# A two-helix minibinder on the SLT domain of a Zixibacteria transglycosylase

## The target and its site

The target was a transglycosylase SLT domain-containing protein from an unclassified candidate division Zixibacteria, and the sequence used may be only one domain of it. Domains of this family typically cut the glycan strands of bacterial cell walls.

Target sequence: MKIMELEEKLKILNIIEEFQVGFNQKEVGDLTQVIYNESKKYGYDPLLILALILTESSFRKGQISTMGAQGLMQVKPSIGYDLAQRRGLNWKGELSLFEPAFNIQLGTLYLFELILKFKDVKKAIVAYNLGDTALKLRLRSGQNPPTYFLRRVLKKYKELMEKYDRPNS

The binder was a 72-residue minibinder that met the target with two helices, called helix 1 and helix 2 below.

Starting design: MSESEKLKKFLEKLAEFLEKLFEALLELIRALSKIDPEAYKKVRKAITKILKSLIRIYKKLEKEEEKEEKKE

A model of the two together, with the target as the first chain:
């Protein structure tokens, strides 16, 4: 049990250290811990969460999209505030989503709510980018949703599995 | 002491060692990342390989301890 936790955290730590830009050692340690804990809490493969982070922000500290999505998991403030209020999380204002651990906490929670809504991890990843209302409308009308974001996430996920889930020979 | 108990005590000590080695890795990464980023990358990868190998050994010994316990 504890050795399995160490093994997972070692993987997460090494992926963060390979890609992160702008984080100090304390922040890297905190991110390792929050990614492990949130993945365990919701039953995610941590490599999938890391792939999503890499696709959204390239693990660069302080990212903002042109559409206002913020931080490592590119959470929109309206979504983050709503999640925080409904779950009793301490929202501290306009800069809340730039706190890296809190951003991950809200991003992983949002993905989990999408998984529950669509009953499918791949649809949830599409909705993470497209929006849940937009995906719902396309599915009801029989239209195929755009899959570019999903394919980028899955490509990165495969790359991480190939590099970090293989025993060294 | 039984073979199962000997293996169990060794596994406890190995787990403690591995935890301390991981903590030392975190401290080493902090120190080296500021001084020599290229040496930091090489040392991090080397220590990671050592940790992976020792975790693999731990898992093999854990299976052996389970076999010895069943003989009891």
């Amino acid at each position: 049990m504890k050795i399995m936790e160490l093994e997972e955290k070692l993987k997460i730590l090494n992926i963060i250290e390979e890609f992160q830009v702008g984080f100090n050692q304390k922040e890297v340690g905190d991110l390792t811990q929050v990614i492990y804990n949130e993945s365990k809490k919701y039953g995610y493969d941590p490599l999938l969460i890391l792939a999503l982070i890499l696709t959204e922000s390239s693990f660069r500290k302080g990212q903002i999209s042109t559409m206002g999505a913020q931080g490592l998991m590119q959470v929109k403030p309206s979504i983050g505030y709503d999640l925080a209020q409904r779950r009793g999380l301490n929202w501290k204002g306009e800069l809340s989503l730039f706190e890296p651990a809190f951003n991950i906490q809200l991003g992983t929670l949002y993905l989990f709510e999408l998984i529950l809504k669509f009953k499918d991890v791949k649809k949830a990843i599409v909705a993470y980018n497209l929006g849940d209302t937009a995906l719902k409308l396309r599915l009801r009308s029989g239209q195929n949703p755009p899959t570019y974001f999903l394919r980028r996430v899955l490509k990165k996920y495969k790359e991480l599995m190939e590099k970090y889930d293989r025993p060294n020979s | 002491m039984s073979e199962s108990e000997k293996l169990k005590k060794f596994l406890e000590k190995l787990a403690e060692f591995l935890e301390k080695l991981f903590e030392a890795l975190l401290e080493l990464i902090r120190a080296l990342s500021k001084i020599d980023p290229e040496a930091y990358k090489k040392v991090r990868k080397a220590i990671t390989k050592i940790l992976k190998s020792l975790i693999r050994i731990y898992k093999k010994l854990e299976k052996e301890e389970e076999k010895e316990e069943k003989k009891e």

The site lay mostly on helices near the target's N-terminus. Ile3, Leu6, Leu10 and Leu13 gave it a greasy strip, while Glu7, Glu17 and Glu18 made much of its edge acidic. Asn14 and Gln25 added polar groups, and two loop segments, Met1-Lys2 and Pro167 to Ser169, lay alongside. In the starting model, the binder's helix 1 placed Ala15 on Ile3, Phe22 on the Leu6/Lys9/Leu10 surface and Ile29 on Gln25. Its helix 2 ran Tyr40, Arg44, Thr48, Leu51, Ile55, Tyr58 and Lys59 along the site, mixing greasy contacts with polar ones.

Structures and binding effects alike were computed by a model, not measured, so whether any of these designs really binds is unknown. Each mutant was compared with the working design, meaning the best one found up to that point.

## F22Y

The first mutant changed Phe22, on the binder's helix 1, to tyrosine. With F22Y in place, the binder's affinity for the target was predicted to rise, and the replacement was kept. Phe22 had lain against the target's Leu6, Lys9 and Leu10. Tyr22 stayed on Leu6 and Lys9 but no longer made a clear contact with Leu10. The likely reason is that tyrosine kept the aromatic ring while adding a polar hydroxyl, which suits a surface where leucine and lysine sit side by side.

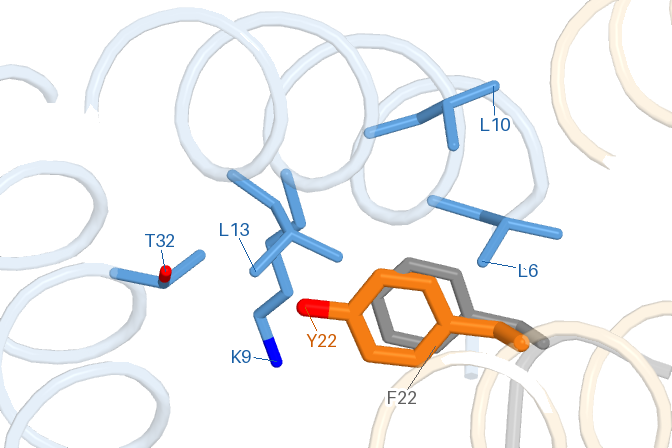
Close-up of F22Y, with the old side chain in gray, the new one in orange and target residues Leu6, Lys9, Leu10, Leu13 and Thr32 in blue. These views use one predicted model apiece and draw its polar contacts as dashes; the text follows the consensus of the predictions, so the two can differ.

## Y40K

Next, Tyr40 on helix 2 became lysine. The thing to know about Y40K is that it was predicted to strengthen the interaction with the target, and by a large margin; it joined the working design. Tyr40 had packed on the target's Glu17 and shared a hydrogen bond with it. Lys40 formed a salt bridge with the same glutamate. Opposite charges probably account for the gain, since a lysine answers an acidic residue more directly than a neutral tyrosine can.

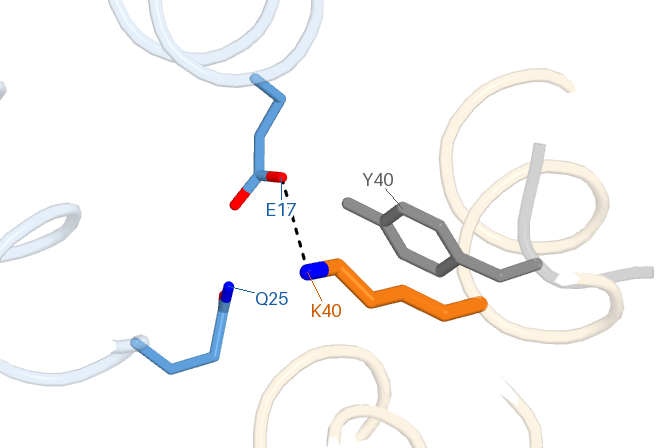
Close-up of Y40K, with target residues Glu17 and Gln25.

## E19Q with R30A

This mutant carried two replacements on helix 1, Glu19 to glutamine and Arg30 to alanine. Against the target, the double mutant was predicted to perform about on a par with the working design, which stayed as it was. Glu19 had packed on the target's Met1 and hydrogen-bonded to its backbone; Gln19 made only glancing contact with Met1 and Leu6. Position 30 rested on Gln25 before and after. Elsewhere, the binder's Arg56 picked up a hydrogen bond to Asn168, which may have offset some of the loss. With both replacements made together, their separate effects cannot be told apart.

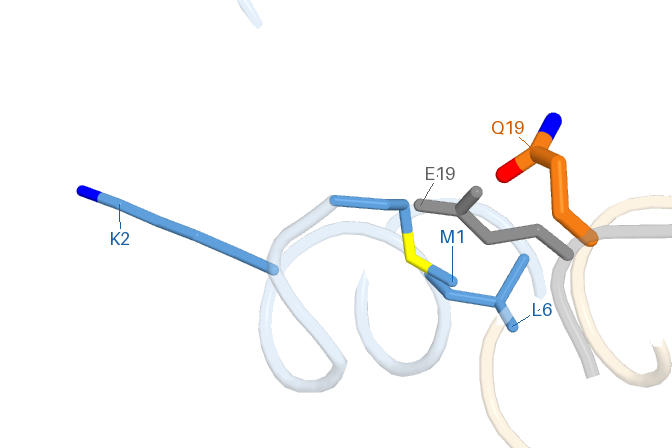
Close-up of E19Q, with target residues Met1, Lys2 and Leu6.

## L25I with Y58F

Here Leu25 on helix 1 became isoleucine and Tyr58 on helix 2 became phenylalanine. With this pair on board, the binder's affinity was predicted to fall steeply, so neither was adopted. Leu25 had packed on the target's Leu13, whereas Ile25 only grazed Leu10 and Leu13. Phe58 still covered Ile3, as Tyr58 had, and the binder's Lys41 even gained a salt bridge with Glu18. The looser fit at position 25 may have contributed, but the contacts do not explain so large a drop, and the pair leaves open which replacement did the harm.

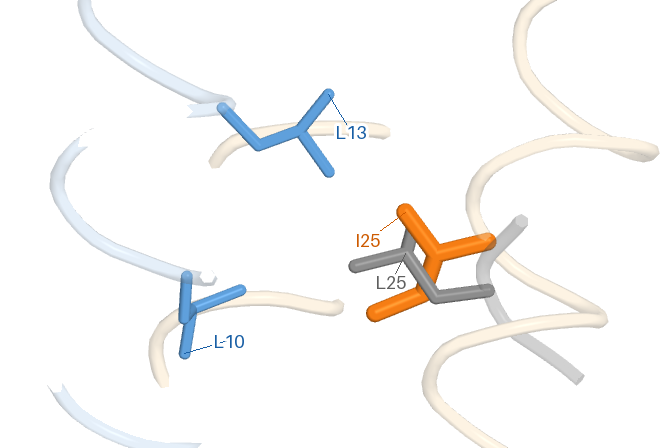
Close-up of L25I, with target residues Leu10 and Leu13.

## R56K

Arg56, on helix 2 near the target's C-terminal loop, was changed to lysine. The thing to know about R56K is that it was predicted to leave the interaction with the target much as it was; the working design kept its arginine. Arg56 had hydrogen-bonded to the backbone of Pro167, and Lys56 held no lasting contact. The positive charge was retained, yet a visible hydrogen bond was lost at little predicted cost, which suggests that this loop contact contributed little.

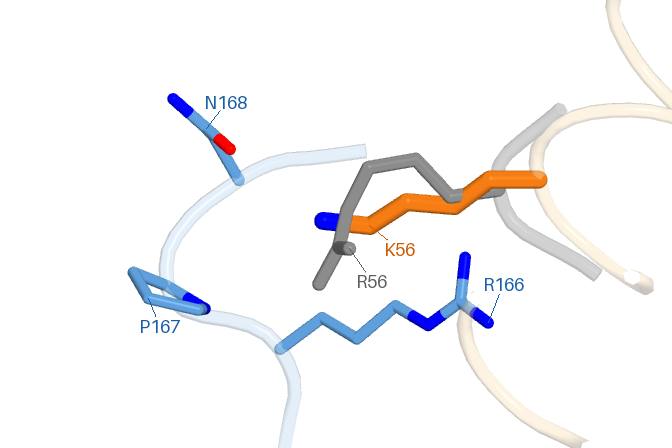
Close-up of R56K, with target residues Arg166, Pro167 and Asn168.

## K52S

Lys52, also on helix 2, was replaced by serine. Against the target, the K52S form was predicted to perform about as well as the working design, and it was not carried forward. The lysine had reached Ser169, packing on it and hydrogen-bonding to its backbone. The much shorter serine gave that up and came only loosely near Leu10. As the prediction hardly moved, the contact with the target's last residue was probably worth little.

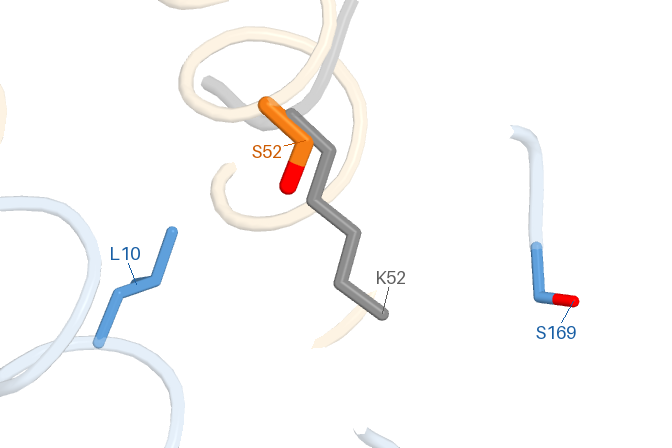
Close-up of K52S, with target residues Leu10 and Ser169.

## Y22L

This mutant returned to position 22 on helix 1, changing the newly adopted Tyr22 to leucine. With Y22L, the binder's affinity for the target was predicted to fall sharply, and the tyrosine stayed. Tyr22 had packed on Leu6, Lys9 and Leu10, while Leu22 only skimmed Leu6, Leu10 and Leu13. Two neighbors in the binder also lost their hold: Leu18 on Ile3 and Leu25 on Leu13. Leucine is greasy but has no ring, so the site seems to want an aromatic side chain here, not merely a hydrophobic one.

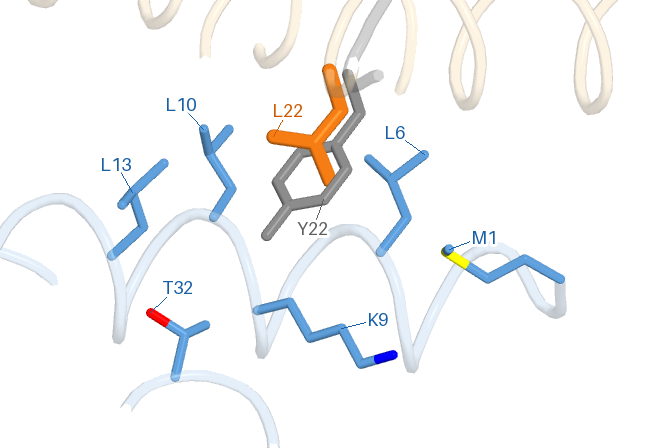
Close-up of Y22L, with target residues Met1, Leu6, Lys9, Leu10, Leu13 and Thr32.

## L18D

Leu18, one helical turn before Tyr22, became aspartate. The thing to know about L18D is that it was predicted to weaken the interaction with the target severely, and it was dropped. Leu18 had packed on the target's Ile3. For the aspartate mutant the model gave no dependable bound structure, so there are no new contacts to read. The likely problem is a negative charge placed where a greasy side chain had met an isoleucine.

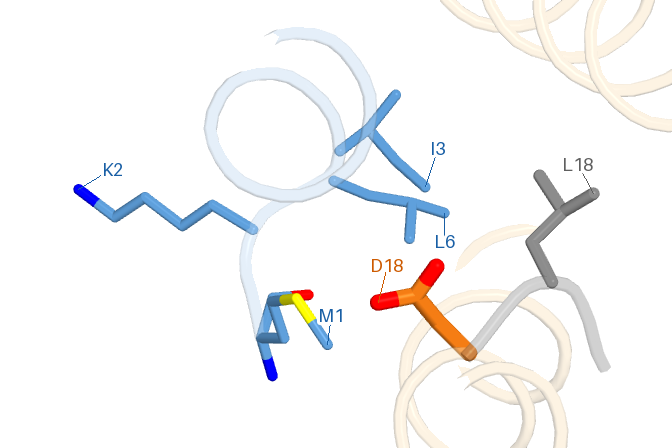
Close-up of L18D, laid onto the earlier design's pose, with target residues Met1, Lys2, Ile3 and Leu6.

## L18I with L28I

Two leucines on helix 1, Leu18 and Leu28, were changed to isoleucine together. Against the target, this double mutant was predicted to perform better than the working design, and both replacements were carried forward. Ile18 kept the contact with Ile3 and added one with Leu6. Position 28 touched nothing on the target before or after, while the binder's Leu25 loosened its packing on Leu13. The extra greasy contact at position 18 may have helped, but the pair was never split, so the gain belongs to both.

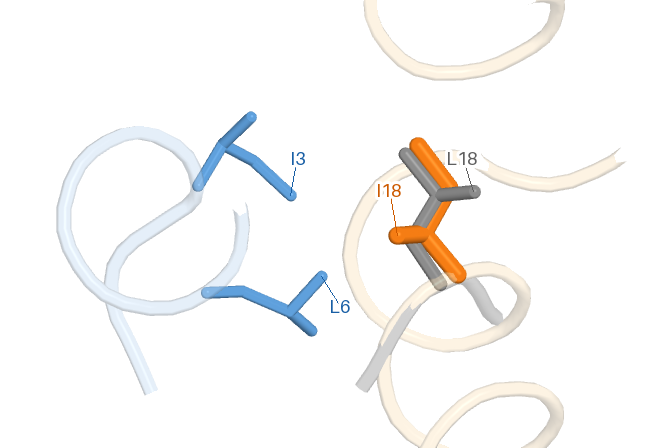
Close-up of L18I, with target residues Ile3 and Leu6.

## L25W with Y58D

This mutant combined Leu25 to tryptophan on helix 1 with Tyr58 to aspartate on helix 2. With both present, the binder's affinity was predicted to fall steeply, and the working design was left unchanged. Leu25 had by now only lightly touched Leu10 and Leu13, and Tyr58 had packed on Ile3. No trustworthy bound structure came out for the mutant. A bulky ring at 25 and a charge facing Ile3 are both plausible causes, and nothing here separates them.

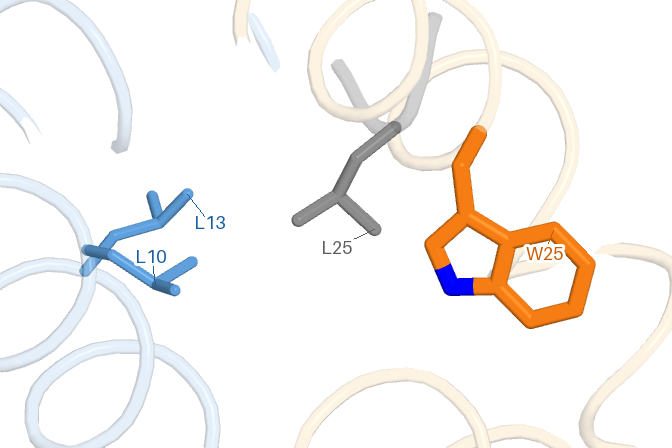
Close-up of L25W, with target residues Leu10 and Leu13.

## L51F

Leu51, in the middle of helix 2, became phenylalanine. The thing to know about L51F is that it was predicted to weaken the interaction with the target greatly; leucine was retained. Both side chains packed on Leu10, so the direct contact survived. The changes came around it: the binder's Ile18 lost Leu6, and Glu19 gave up its hydrogen bond and packing at Met1 for a contact with Leu6. Perhaps the larger ring was too big for the space and disturbed its neighbors.

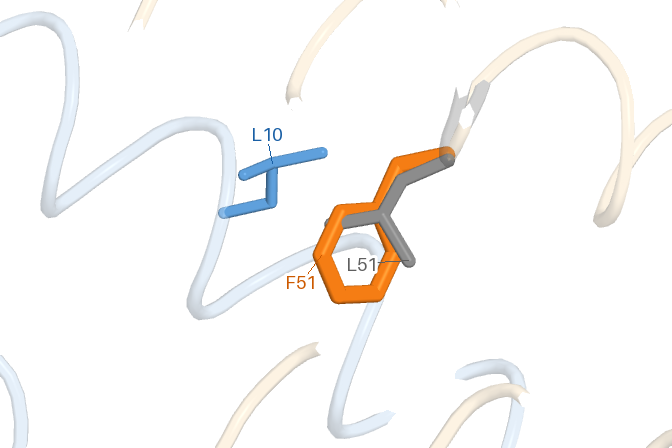
Close-up of L51F, with target residue Leu10.

## I18K with K59H

Ile18 on helix 1 was changed to lysine, and Lys59 on helix 2 to histidine. Against the target, the double mutant was predicted to perform far worse than the working design, and neither replacement was kept. Ile18 had packed on Ile3 and Leu6, and Lys59 had formed a salt bridge with Glu7. The model offered no reliable bound structure for the mutant. A charge on the greasy patch and a weakened partner for Glu7 could each have hurt, and their shares are unknown.

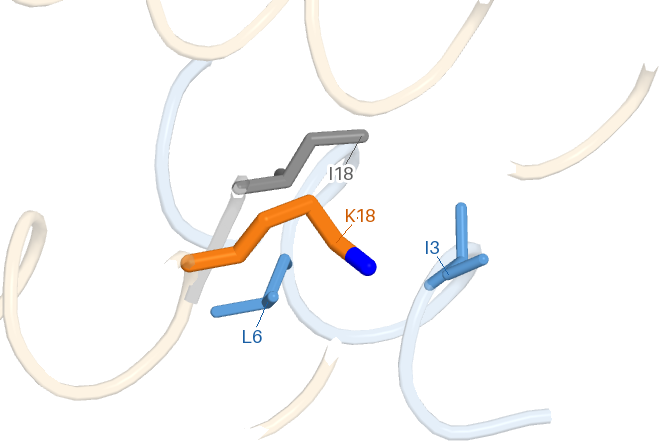
Close-up of I18K, with target residues Ile3 and Leu6.

## E19Y

Glu19 on helix 1 was replaced by tyrosine. With E19Y, the binder's affinity for the target was predicted to hold steady, and the glutamate stayed in the working design. Glu19 had packed on Met1 and hydrogen-bonded to its backbone. Tyr19 lost that bond but packed on both Met1 and Leu6. A polar contact was probably exchanged for a greasy one of similar worth.

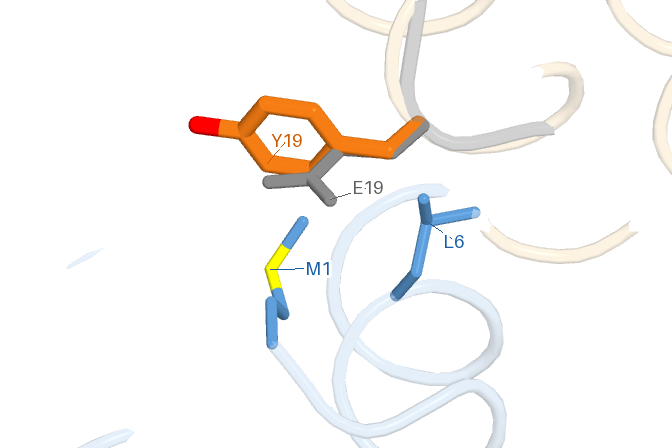
Close-up of E19Y, with target residues Met1 and Leu6.

## R44E

Arg44 on helix 2 was changed to glutamate, reversing its charge. The thing to know about R44E is that it was predicted to weaken the interaction with the target drastically, and it was rejected. Arg44 had formed a salt bridge with Glu18, a hydrogen bond with Asn14 and packing against Asn14 and Glu17. Glu44 instead sat close to Glu17, like charge against like. Nearby, the binder's Ile29 lost Leu13, Ser33 lost its hydrogen bond to Gln25 and Thr48 lost its packing on Asn14. Repulsion from the acidic edge is the likely cause.

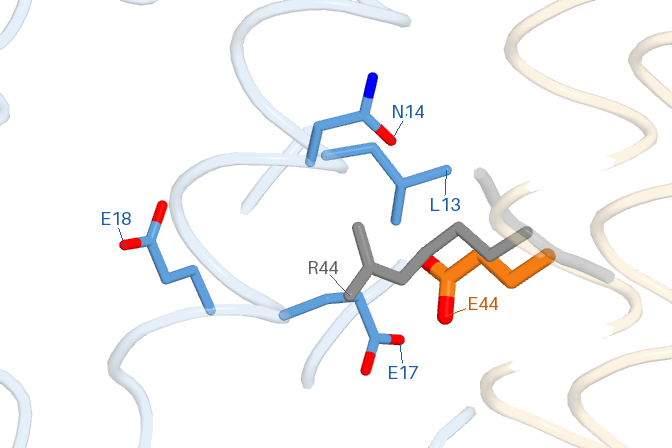
Close-up of R44E, with target residues Leu13, Asn14, Glu17 and Glu18.

## K67R

Lys67, toward the binder's C-terminal end, became arginine. Against the target, the K67R form was predicted to perform on a par with the working design, which kept its lysine. Neither side chain made a lasting contact with the target, and the positive charge was unchanged, so a flat result is what one would expect.

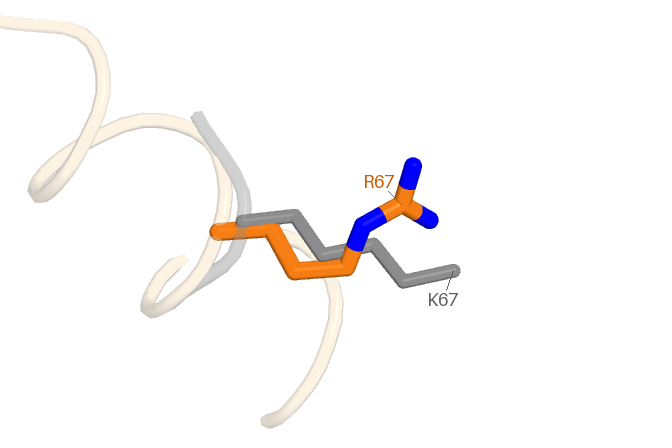
Close-up of K67R, with no target residue close enough to be drawn.

## I29M

Ile29, on the target-facing side of helix 1, was replaced by methionine. With I29M, the binder's affinity for the target was predicted to rise, and the replacement was adopted. Ile29 had packed on Leu13 and Gln25. Met29 held both and also reached Glu17, although the binder's Ser33 lost its hydrogen bond to Gln25. Methionine's longer side chain probably let it cover more of this mixed surface.

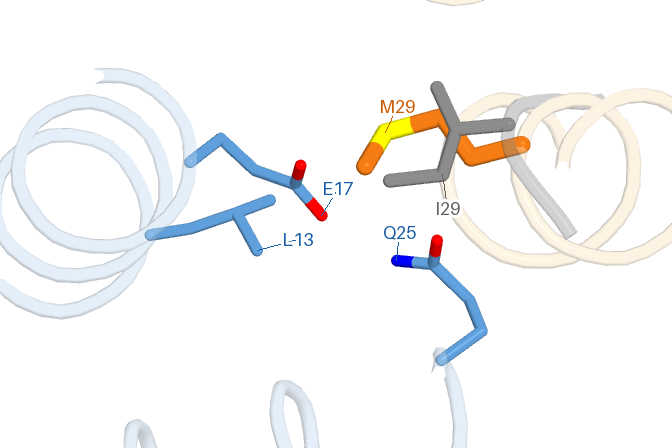
Close-up of I29M, with target residues Leu13, Glu17 and Gln25.

## L25I

Leu25 on helix 1 was changed to isoleucine again, this time alone. The thing to know about L25I is that it was predicted to weaken the interaction with the target, so leucine remained. Leu25 had lightly touched Leu10 and Leu13, and Ile25 touched only Leu13. Other binder residues gained contacts: Glu19 with Leu6, Tyr22 with Lys9 and Leu26 with Leu13. The contacts therefore do not account for the drop.

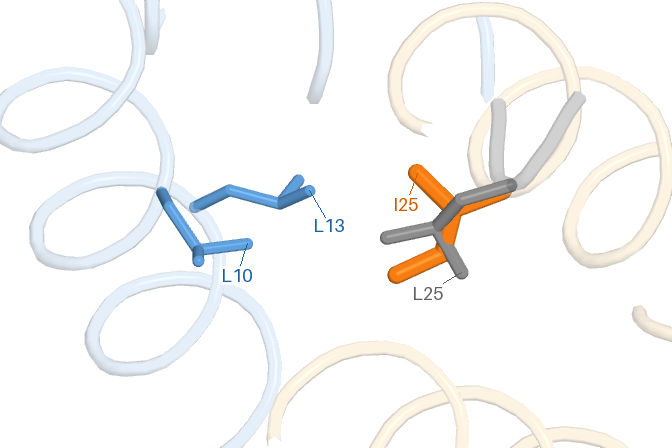
Close-up of L25I, with target residues Leu10 and Leu13.

## The final design

The best design overall was the one completed by I29M. It carried F22Y, Y40K, L18I, L28I and I29M, and was predicted to bind far better than the starting design.

Final design: MSESEKLKKFLEKLAEFIEKLYEALLEIMRALSKIDPEAKKKVRKAITKILKSLIRIYKKLEKEEEKEEKKE

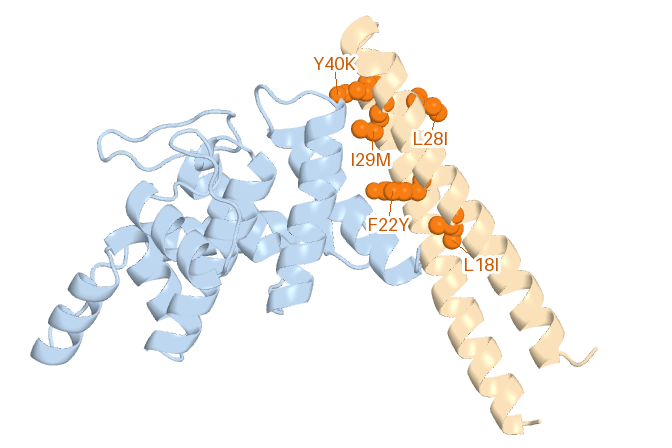
The whole final complex, with the target in pale blue, the binder in pale orange and the side chains that differ from the starting design as orange spheres.

## What this target wants from a binder

The predictions favored a greasy core with positive charge beside it. On helix 1, position 22 called for an aromatic residue, with tyrosine preferred to phenylalanine and leucine a poor substitute. Position 18 favored a hydrophobic side chain facing Ile3 and Leu6: aspartate alone was heavily penalized, and lysine fared badly too, though only alongside K59H. Isoleucine there looked good, but it arrived with L28I. Position 29 favored methionine over isoleucine, and position 25 favored leucine over isoleucine, for reasons the contacts do not show. On helix 2, position 51 favored leucine over the larger phenylalanine.

The acidic edge wanted basic partners. Lysine at 40 and arginine at 44 faced Glu17 and Glu18, and a negative charge at 44 was strongly disfavored. Lys59 paired with Glu7 and is worth keeping, although its loss was tested only together with I18K. Tyr58, on Ile3, is also best left alone, since both of its replacements were made alongside changes at 25.

Contacts with the loops seemed to matter less. Replacements at 52 and 56, and tyrosine at 19, lost hydrogen bonds to the target's backbone with little predicted effect, and position 67 made no contact at all. The predictions therefore favor spending design effort on the greasy strip and its acidic border, and avoiding acidic residues at either.